# Substitutions in a nanobody against a DUF488 family protein

Target, a DUF488 family protein from Muribaculaceae: MKIYTSYFGNAKALAKEGIKIVSIACWQPRFLSVPVVMSDVAPTPWMVKKASHQQYLDAYRQILSRLDPYEFIERLERTCGGSDVALCCYEKPDDFCHRHLLAQYLTQQTGVEIKEFVSTPPAPKKPEKIEPPSLFDDL

Starting nanobody, numbered sequentially: QVQLVESGGGLVQSGDSLRLSCTASGRTSSLLVMGWYRQAPGKRRELVADIVRGGYTDYADSVKGRFTISRDNTKDTVYLQMNSLKPEDTAVYYCNARVGASDVDYWGKGTQVTVSS

The two are predicted to dock like this:
Amino acid sequence: MKIYTSYFGNAKALAKEGIKIVSIACWQPRFLSVPVVMSDVAPTPWMVKKASHQQYLDAYRQILSRLDPYEFIERLERTCGGSDVALCCYEKPDDFCHRHLLAQYLTQQTGVEIKEFVSTPPAPKKPEKIEPPSLFDDL
Amino acid sequence: QVQLVESGGGLVQSGDSLRLSCTASGRTSSLLVMGWYRQAPGKRRELVADIVRGGYTDYADSVKGRFTISRDNTKDTVYLQMNSLKPEDTAVYYCNARVGASDVDYWGKGTQVTVSS
């Protein structure tokens, strides 16, 4: 099972690659059927509507501190039947989104590589030029 | 960044309807919450209604059942249908948009709604 991050606007590209959508959004889209939801890693309504950026980061860090990262990955595999998955919310790849914080946390705790799904045609550049933001480590 | 352009305000009589529109331009894909606030003379600005990108809505108690908010993400436009207007609805109505996990809210210039008795 390979794990990506993506967004709901990319649903057709994900379907073509056989990648299942797993929603980690606070509210599910009405325009798309989303069969799998992981609400324990979603931000709260207060985080989305009211929180400052720093309050948001602090609150999401607390959400992640309660997460068992190995149990979460096993739950993804069990729920999605071993298919490749994309952890999805609304924001486009270059926007701030909690999916990238979740991906960094899971990689730090388990070593599993998680990258933003890229559906654009390949250029002659190396894969490492498309890296998720890092808040924590030098390599 | 994001600009908000409002339309649809005016002078109406009690019991009439109005429809406000607000169109966003710029980096609109980041706008998770859009909505309407209003400010009457001598009062604080208050939430009227908001709508999240997923379609979920919230309303102030004073407008529930009379006002309807909707959002067309293909046009980056939010609408406020205001039915059964009362003199108490008289205010400047402001469009608002929020990026969610950002300290940045965007505001329109406001449009006057006046309801005569």

All structures and outcomes here are computed predictions, not laboratory measurements.

1. What does S102G+D103E in CDR3 do? Result: The mutant is superior by the score and becomes the running best. Glu103 still rests against target His53 but lacks Asp103's hydrogen bond to its backbone, while Gly102, like serine, only grazes the target. Glycine's flexibility may help, but these contacts do not explain the gain.

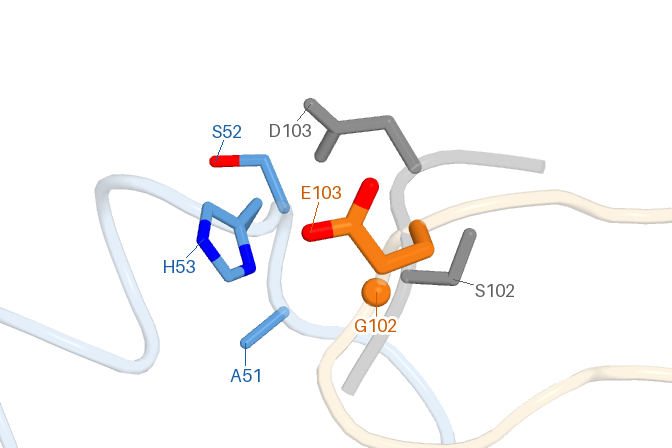
S102G+D103E near target Ala51, Ser52 and His53, with old side chains gray, new ones orange and target residues blue. These views use one predicted model apiece and draw its polar contacts as dashes; some don't hold up in repeat predictions, and the text doesn't count them.

2. How does L32V+G55I+G102S, spanning all three CDRs, fare? Result: Predicted affinity falls sharply. No binding mode is reliably modelled, so the fate of Leu32's contacts with target Val48 and Tyr90 is unknown. Replacing two glycines could restrict the loops.

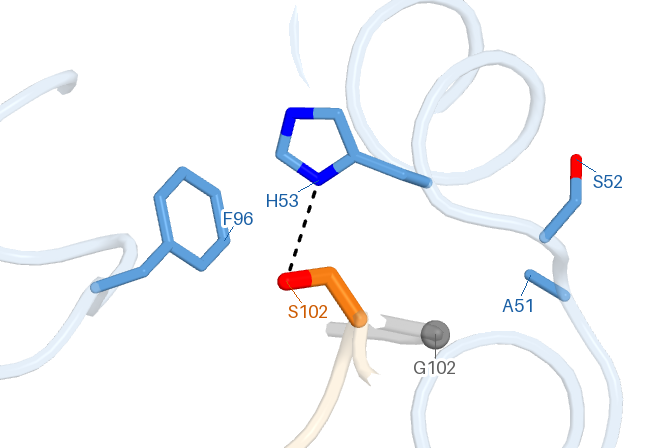
G102S beside target Ala51, Ser52, His53 and Phe96.

3. What follows from Y56F in CDR2 with G100Y+E103D in CDR3? Result: The mutant outperforms in silico and is carried forward. Tyr100 lies against target Glu91, Asp95 and Phe96, where glycine made no lasting contact; filling this space plausibly drives the gain. Phe56 keeps tyrosine's contact with target Trp27, while Asp103 only brushes Ala51. Binder Ala101 trades its backbone hydrogen bond to target His53 for one to Glu91.

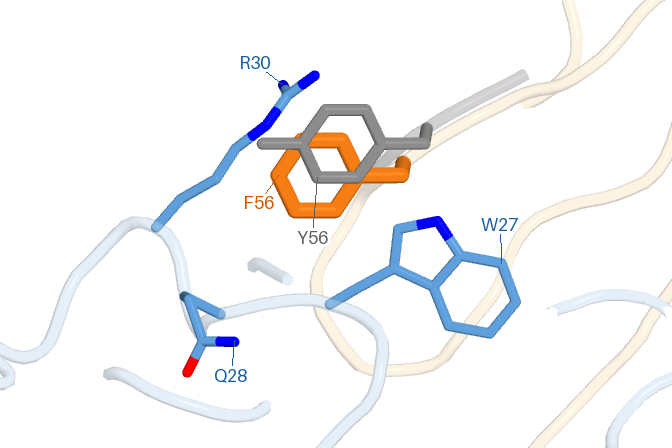
Y56F beside target Trp27, Gln28 and Arg30.

4. What is the effect of R27K in CDR1 with G55S in CDR2? Result: The pair is computed to be strongly unfavorable, with no trustworthy placement. Arg27 formed a salt bridge with target Asp95, and Gly55 skirted target Arg30. Lysine keeps the charge, so its different geometry or the lost glycine may matter.

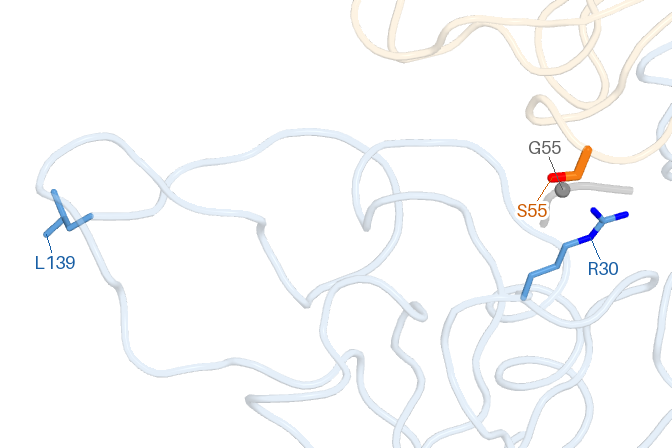
G55S near target Arg30 and Leu139.

5. How does L31I+R53Y+G102S, one substitution per CDR, compare? Result: It is far inferior by the score, and its docking is uncertain. Leu31 had no regular partner, Arg53 lay against target Tyr90, and Gly102 by now hydrogen-bonded through its backbone to target His53. Serine might disturb that arrangement, though it is not tested alone.

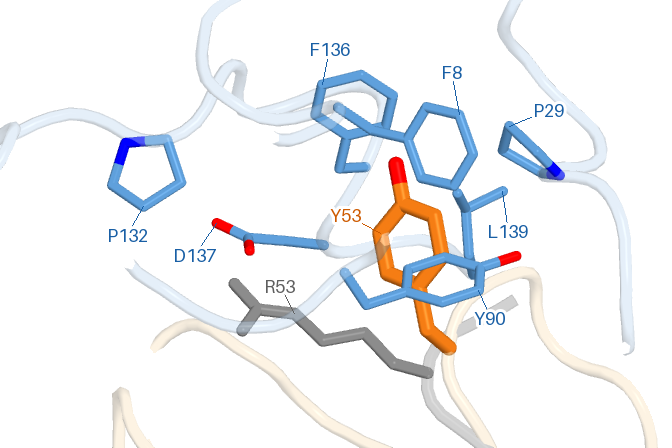
R53Y overlaid on the earlier pose, near target Phe8, Pro29 and Tyr90.

6. What happens with G55R in CDR2 and V104T in CDR3? Result: Predicted affinity falls. Arg55 presses against target Arg30, which glycine scarcely reached, suggesting repulsion between like charges. Position 104 stays out of steady contact. The binder shifts, and its Arg98 loses a hydrogen bond to the backbone of target Val48.

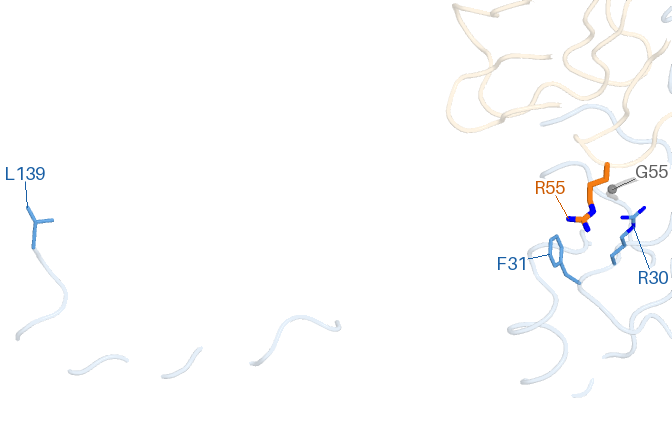
G55R beside target Arg30, Phe31 and Leu139.

7. What comes of S30Y in CDR1 with V52Y+G54A in CDR2? Result: The mutant underperforms badly in silico and cannot be placed with confidence. Ser30 touched target Lys92, Val52 met Trp27, and Gly54 skimmed Gln28 to Arg30. Every substitution adds bulk, so crowding is plausible.

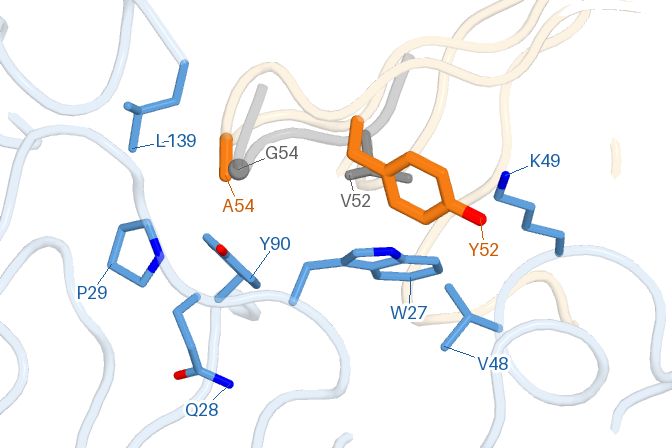
V52Y+G54A overlaid on the earlier pose, near target Trp27, Gln28 and Pro29.

8. How does G55V in CDR2 with Y100F in CDR3 perform? Result: It is far inferior by the score. Val55 adds contact with target Arg30 and Leu139; Phe100 keeps target Glu91 and Phe96 and gains Val48 and Tyr56, but loses Asp95. The binder shifts much as in mutant 6. Valine is uncharged, so any side chain at 55 may be a problem, although the missing tyrosine hydroxyl could contribute.

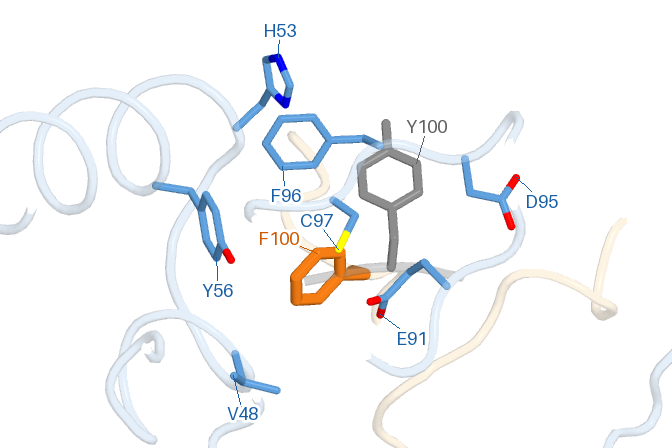
Y100F among target Val48, Tyr56, Glu91, Asp95 and Phe96.

9. What does V52G in CDR2 with A101L in CDR3 do? Result: Predicted affinity drops steeply, and no dependable complex emerges. Glycine removes the side chain that met target Trp27. Leucine may overfill the space Ala101 occupied against target Val48 and Tyr56.

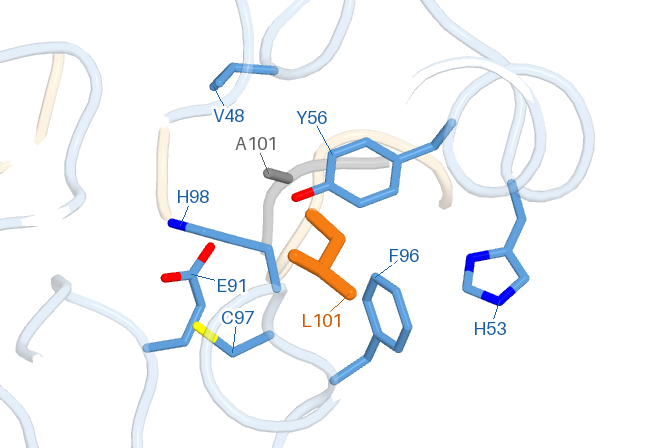
A101L overlaid on the earlier pose, near target Val48, Tyr56 and Glu91.

10. How does G54D+F56L in CDR2 fare? Result: It is computed to be highly unfavorable, leaving the binding mode unresolved. Aspartate may crowd Gly54's place beside target Pro29 and Arg30, and leucine lacks the flat ring that Phe56 laid against target Trp27.

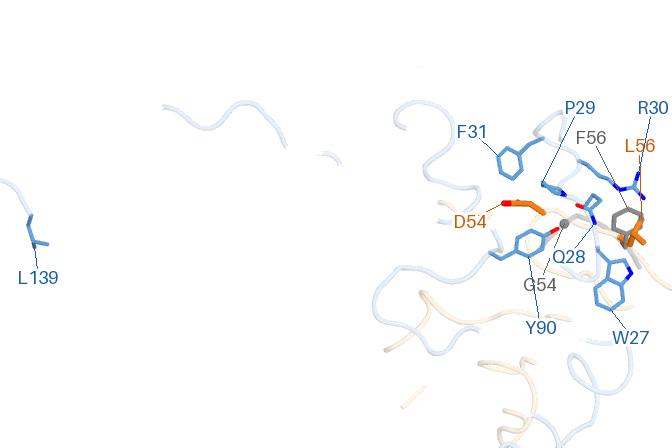
G54D+F56L near target Trp27, Pro29 and Arg30.

11. What about D58N in CDR2 with A101V+D105G in CDR3? Result: The mutant underperforms severely in silico and docks differently. Asp58's salt bridge to target Lys49 is gone, and Asn58 instead grazes Arg61 and the target's tail. Val101 loses alanine's contacts, and Gly105 loses aspartate's faint touch on target Lys49. Removing two acids near that lysine may weaken the attraction.

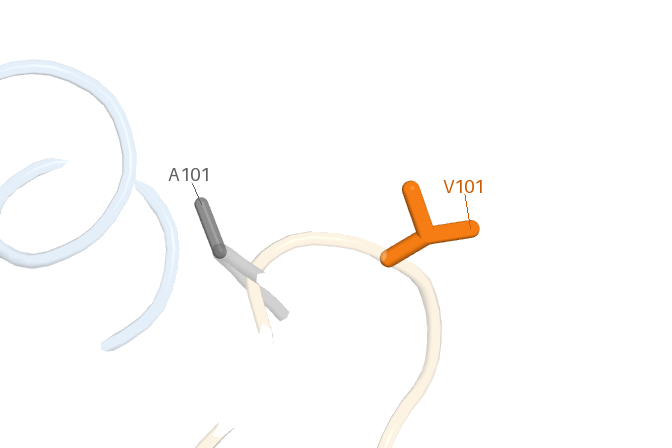
A101V, with the old binder overlaid on the new pose and no target residue close enough to draw.

12. What follows from F56I in CDR2 with R98H+V99L in CDR3? Result: Predicted affinity falls greatly, with no reliable geometry. Arg98 hydrogen-bonded to the target backbone from Val48 to Ala51, a span the shorter histidine probably cannot cover. Isoleucine also removes the ring facing target Trp27, whereas Val99 only brushed target Asp95.

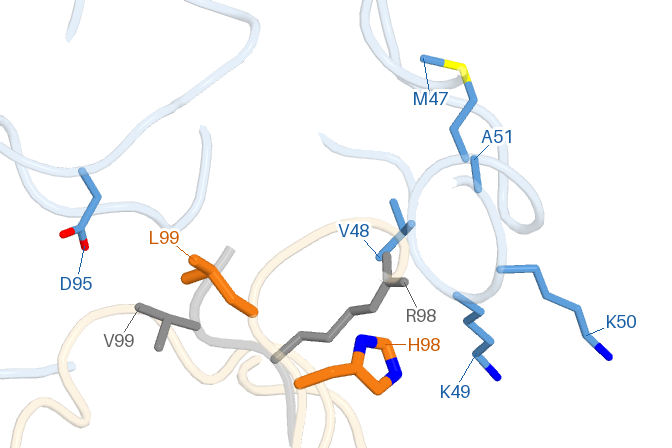
R98H+V99L near target Met47 to Ala51 and Asp95.

13. How does R53Q+D58I in CDR2 with R98G in CDR3 compare? Result: It is markedly inferior by the score, and its placement is doubtful. The side chain against target Tyr90 changes, while those forming the Lys49 salt bridge and the hydrogen bonds to the target backbone disappear. Either loss could be costly.

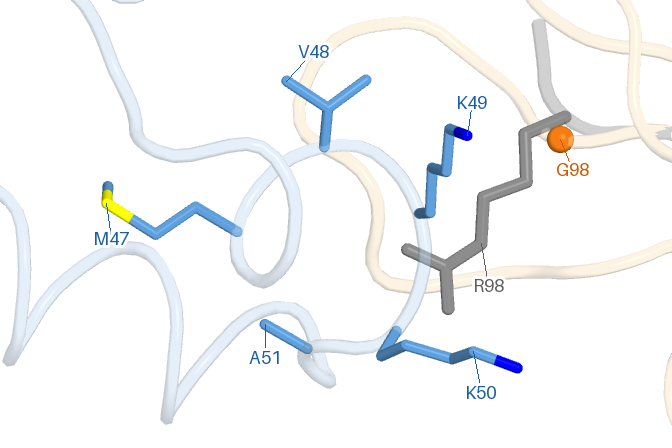
R98G overlaid on the earlier pose, beside target Met47 to Ala51.

14. What is the effect of L32V in CDR1 with R53Y in CDR2? Result: Predicted affinity rises, making this the running best. Tyr53 keeps arginine's contact with target Tyr90 and adds Phe31, a sensible setting for an aromatic ring. Val32 meets target Glu91 instead of Val48 and Tyr90. Binder Ser29 and Ser30 gain hydrogen bonds to target Asp95 and the Lys92 backbone, respectively. The substitutions appeared separately in mutants 2 and 5, which casts suspicion on their companions there, notably the shared G102S.

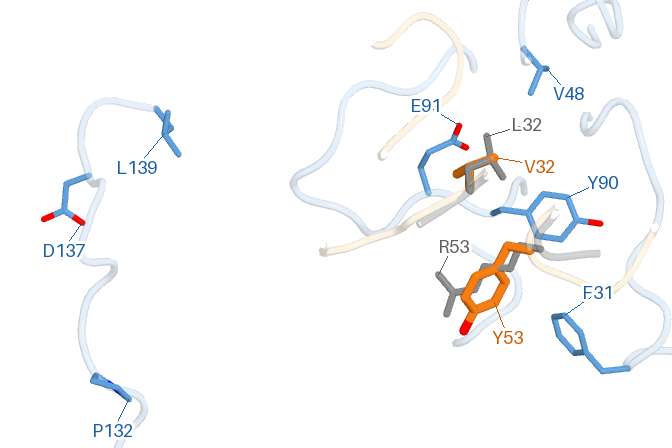
L32V+R53Y near target Phe31, Val48, Tyr90 and Glu91.

15. What does R27Q+S30P in CDR1 do? Result: It is computed to be very unfavorable. Gln27 loses the contact Arg27 now made with target Leu139. Pro30 touches target Lys92 but, lacking both a hydroxyl and a backbone NH, cannot reproduce serine's hydrogen bonds to Lys92 and Asp95. Binder Gly102 also loses a hydrogen bond to target His53.

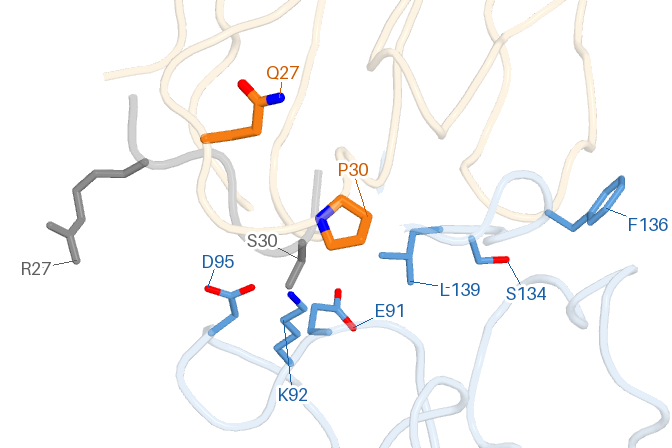
R27Q+S30P near target Glu91, Lys92, Asp95 and Leu139.

16. How does A101L+D103P in CDR3 perform? Result: It underperforms heavily in silico, without a credible docked structure. Leucine may again be too large beside target Val48 and Tyr56. Asp103 hardly reached target Ala51, but proline could distort the loop.

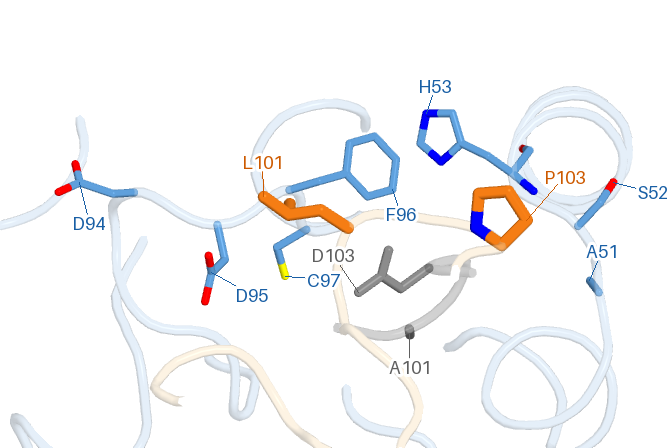
A101L+D103P overlaid on the earlier pose, near target Ala51, His53 and Phe96.

17. What comes of S30G in CDR1 with Y53W+G54D in CDR2? Result: Predicted affinity falls sharply. Trp53 keeps target Tyr90, exchanges Phe31 for Trp27 and Val48, and hydrogen-bonds to Glu91. However, Gly30 loses serine's hydrogen bonds, and Asp54 lacks Gly54's backbone bond to target Arg30. These losses may outweigh the larger ring's contacts.

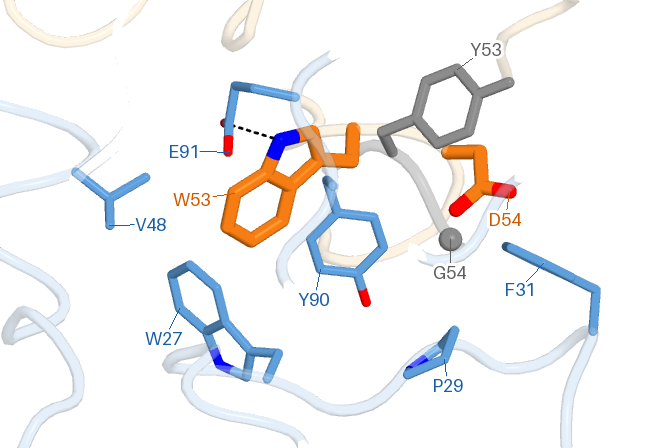
Y53W+G54D near target Trp27, Phe31, Val48, Tyr90 and Glu91.

The best design overall is mutant 14, which carries L32V+R53Y+Y56F+G100Y+S102G. It is far superior to the start by the score, and its interface is predicted with confidence.

Final sequence: QVQLVESGGGLVQSGDSLRLSCTASGRTSSLVVMGWYRQAPGKRRELVADIVYGGFTDYADSVKGRFTISRDNTKDTVYLQMNSLKPEDTAVYYCNARVYAGDVDYWGKGTQVTVSS

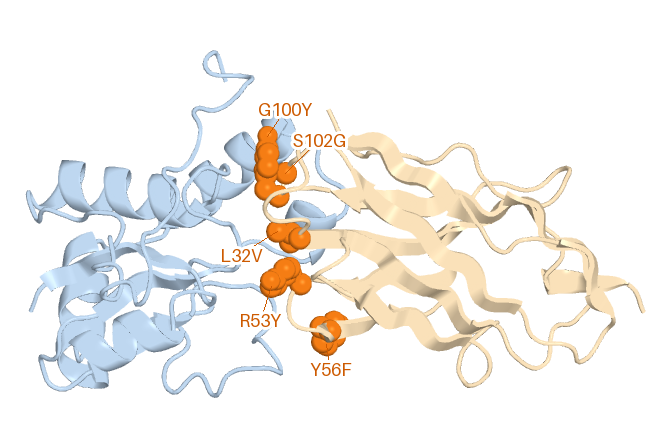
The final complex, with the target pale blue, the binder pale orange and side chains that differ from the start as orange spheres.

What does this target want? Since substitutions always came in groups, each preference is an inference. The predictions favor aromatic binder residues at three sites: Tyr53 against target Phe31 and Tyr90, Phe56 alongside Val52 against target Trp27, and Tyr100 against target Glu91, Asp95 and Phe96. They also favor keeping the binder's polar anchors: Arg98 for the target backbone from Val48 to Ala51, Asp50 and Asp58 for target Lys49, and Ser29 and Ser30 for target Asp95.

Elsewhere on the binder, they favor modest size: valine at 32, alanine at 101, and glycine at 54, 55 and 102. They argue against enlarging those glycines or Ala101, placing positive charge beside target Arg30, losing the ring at 56, or replacing Arg27, Ser30, Asp58 or Arg98.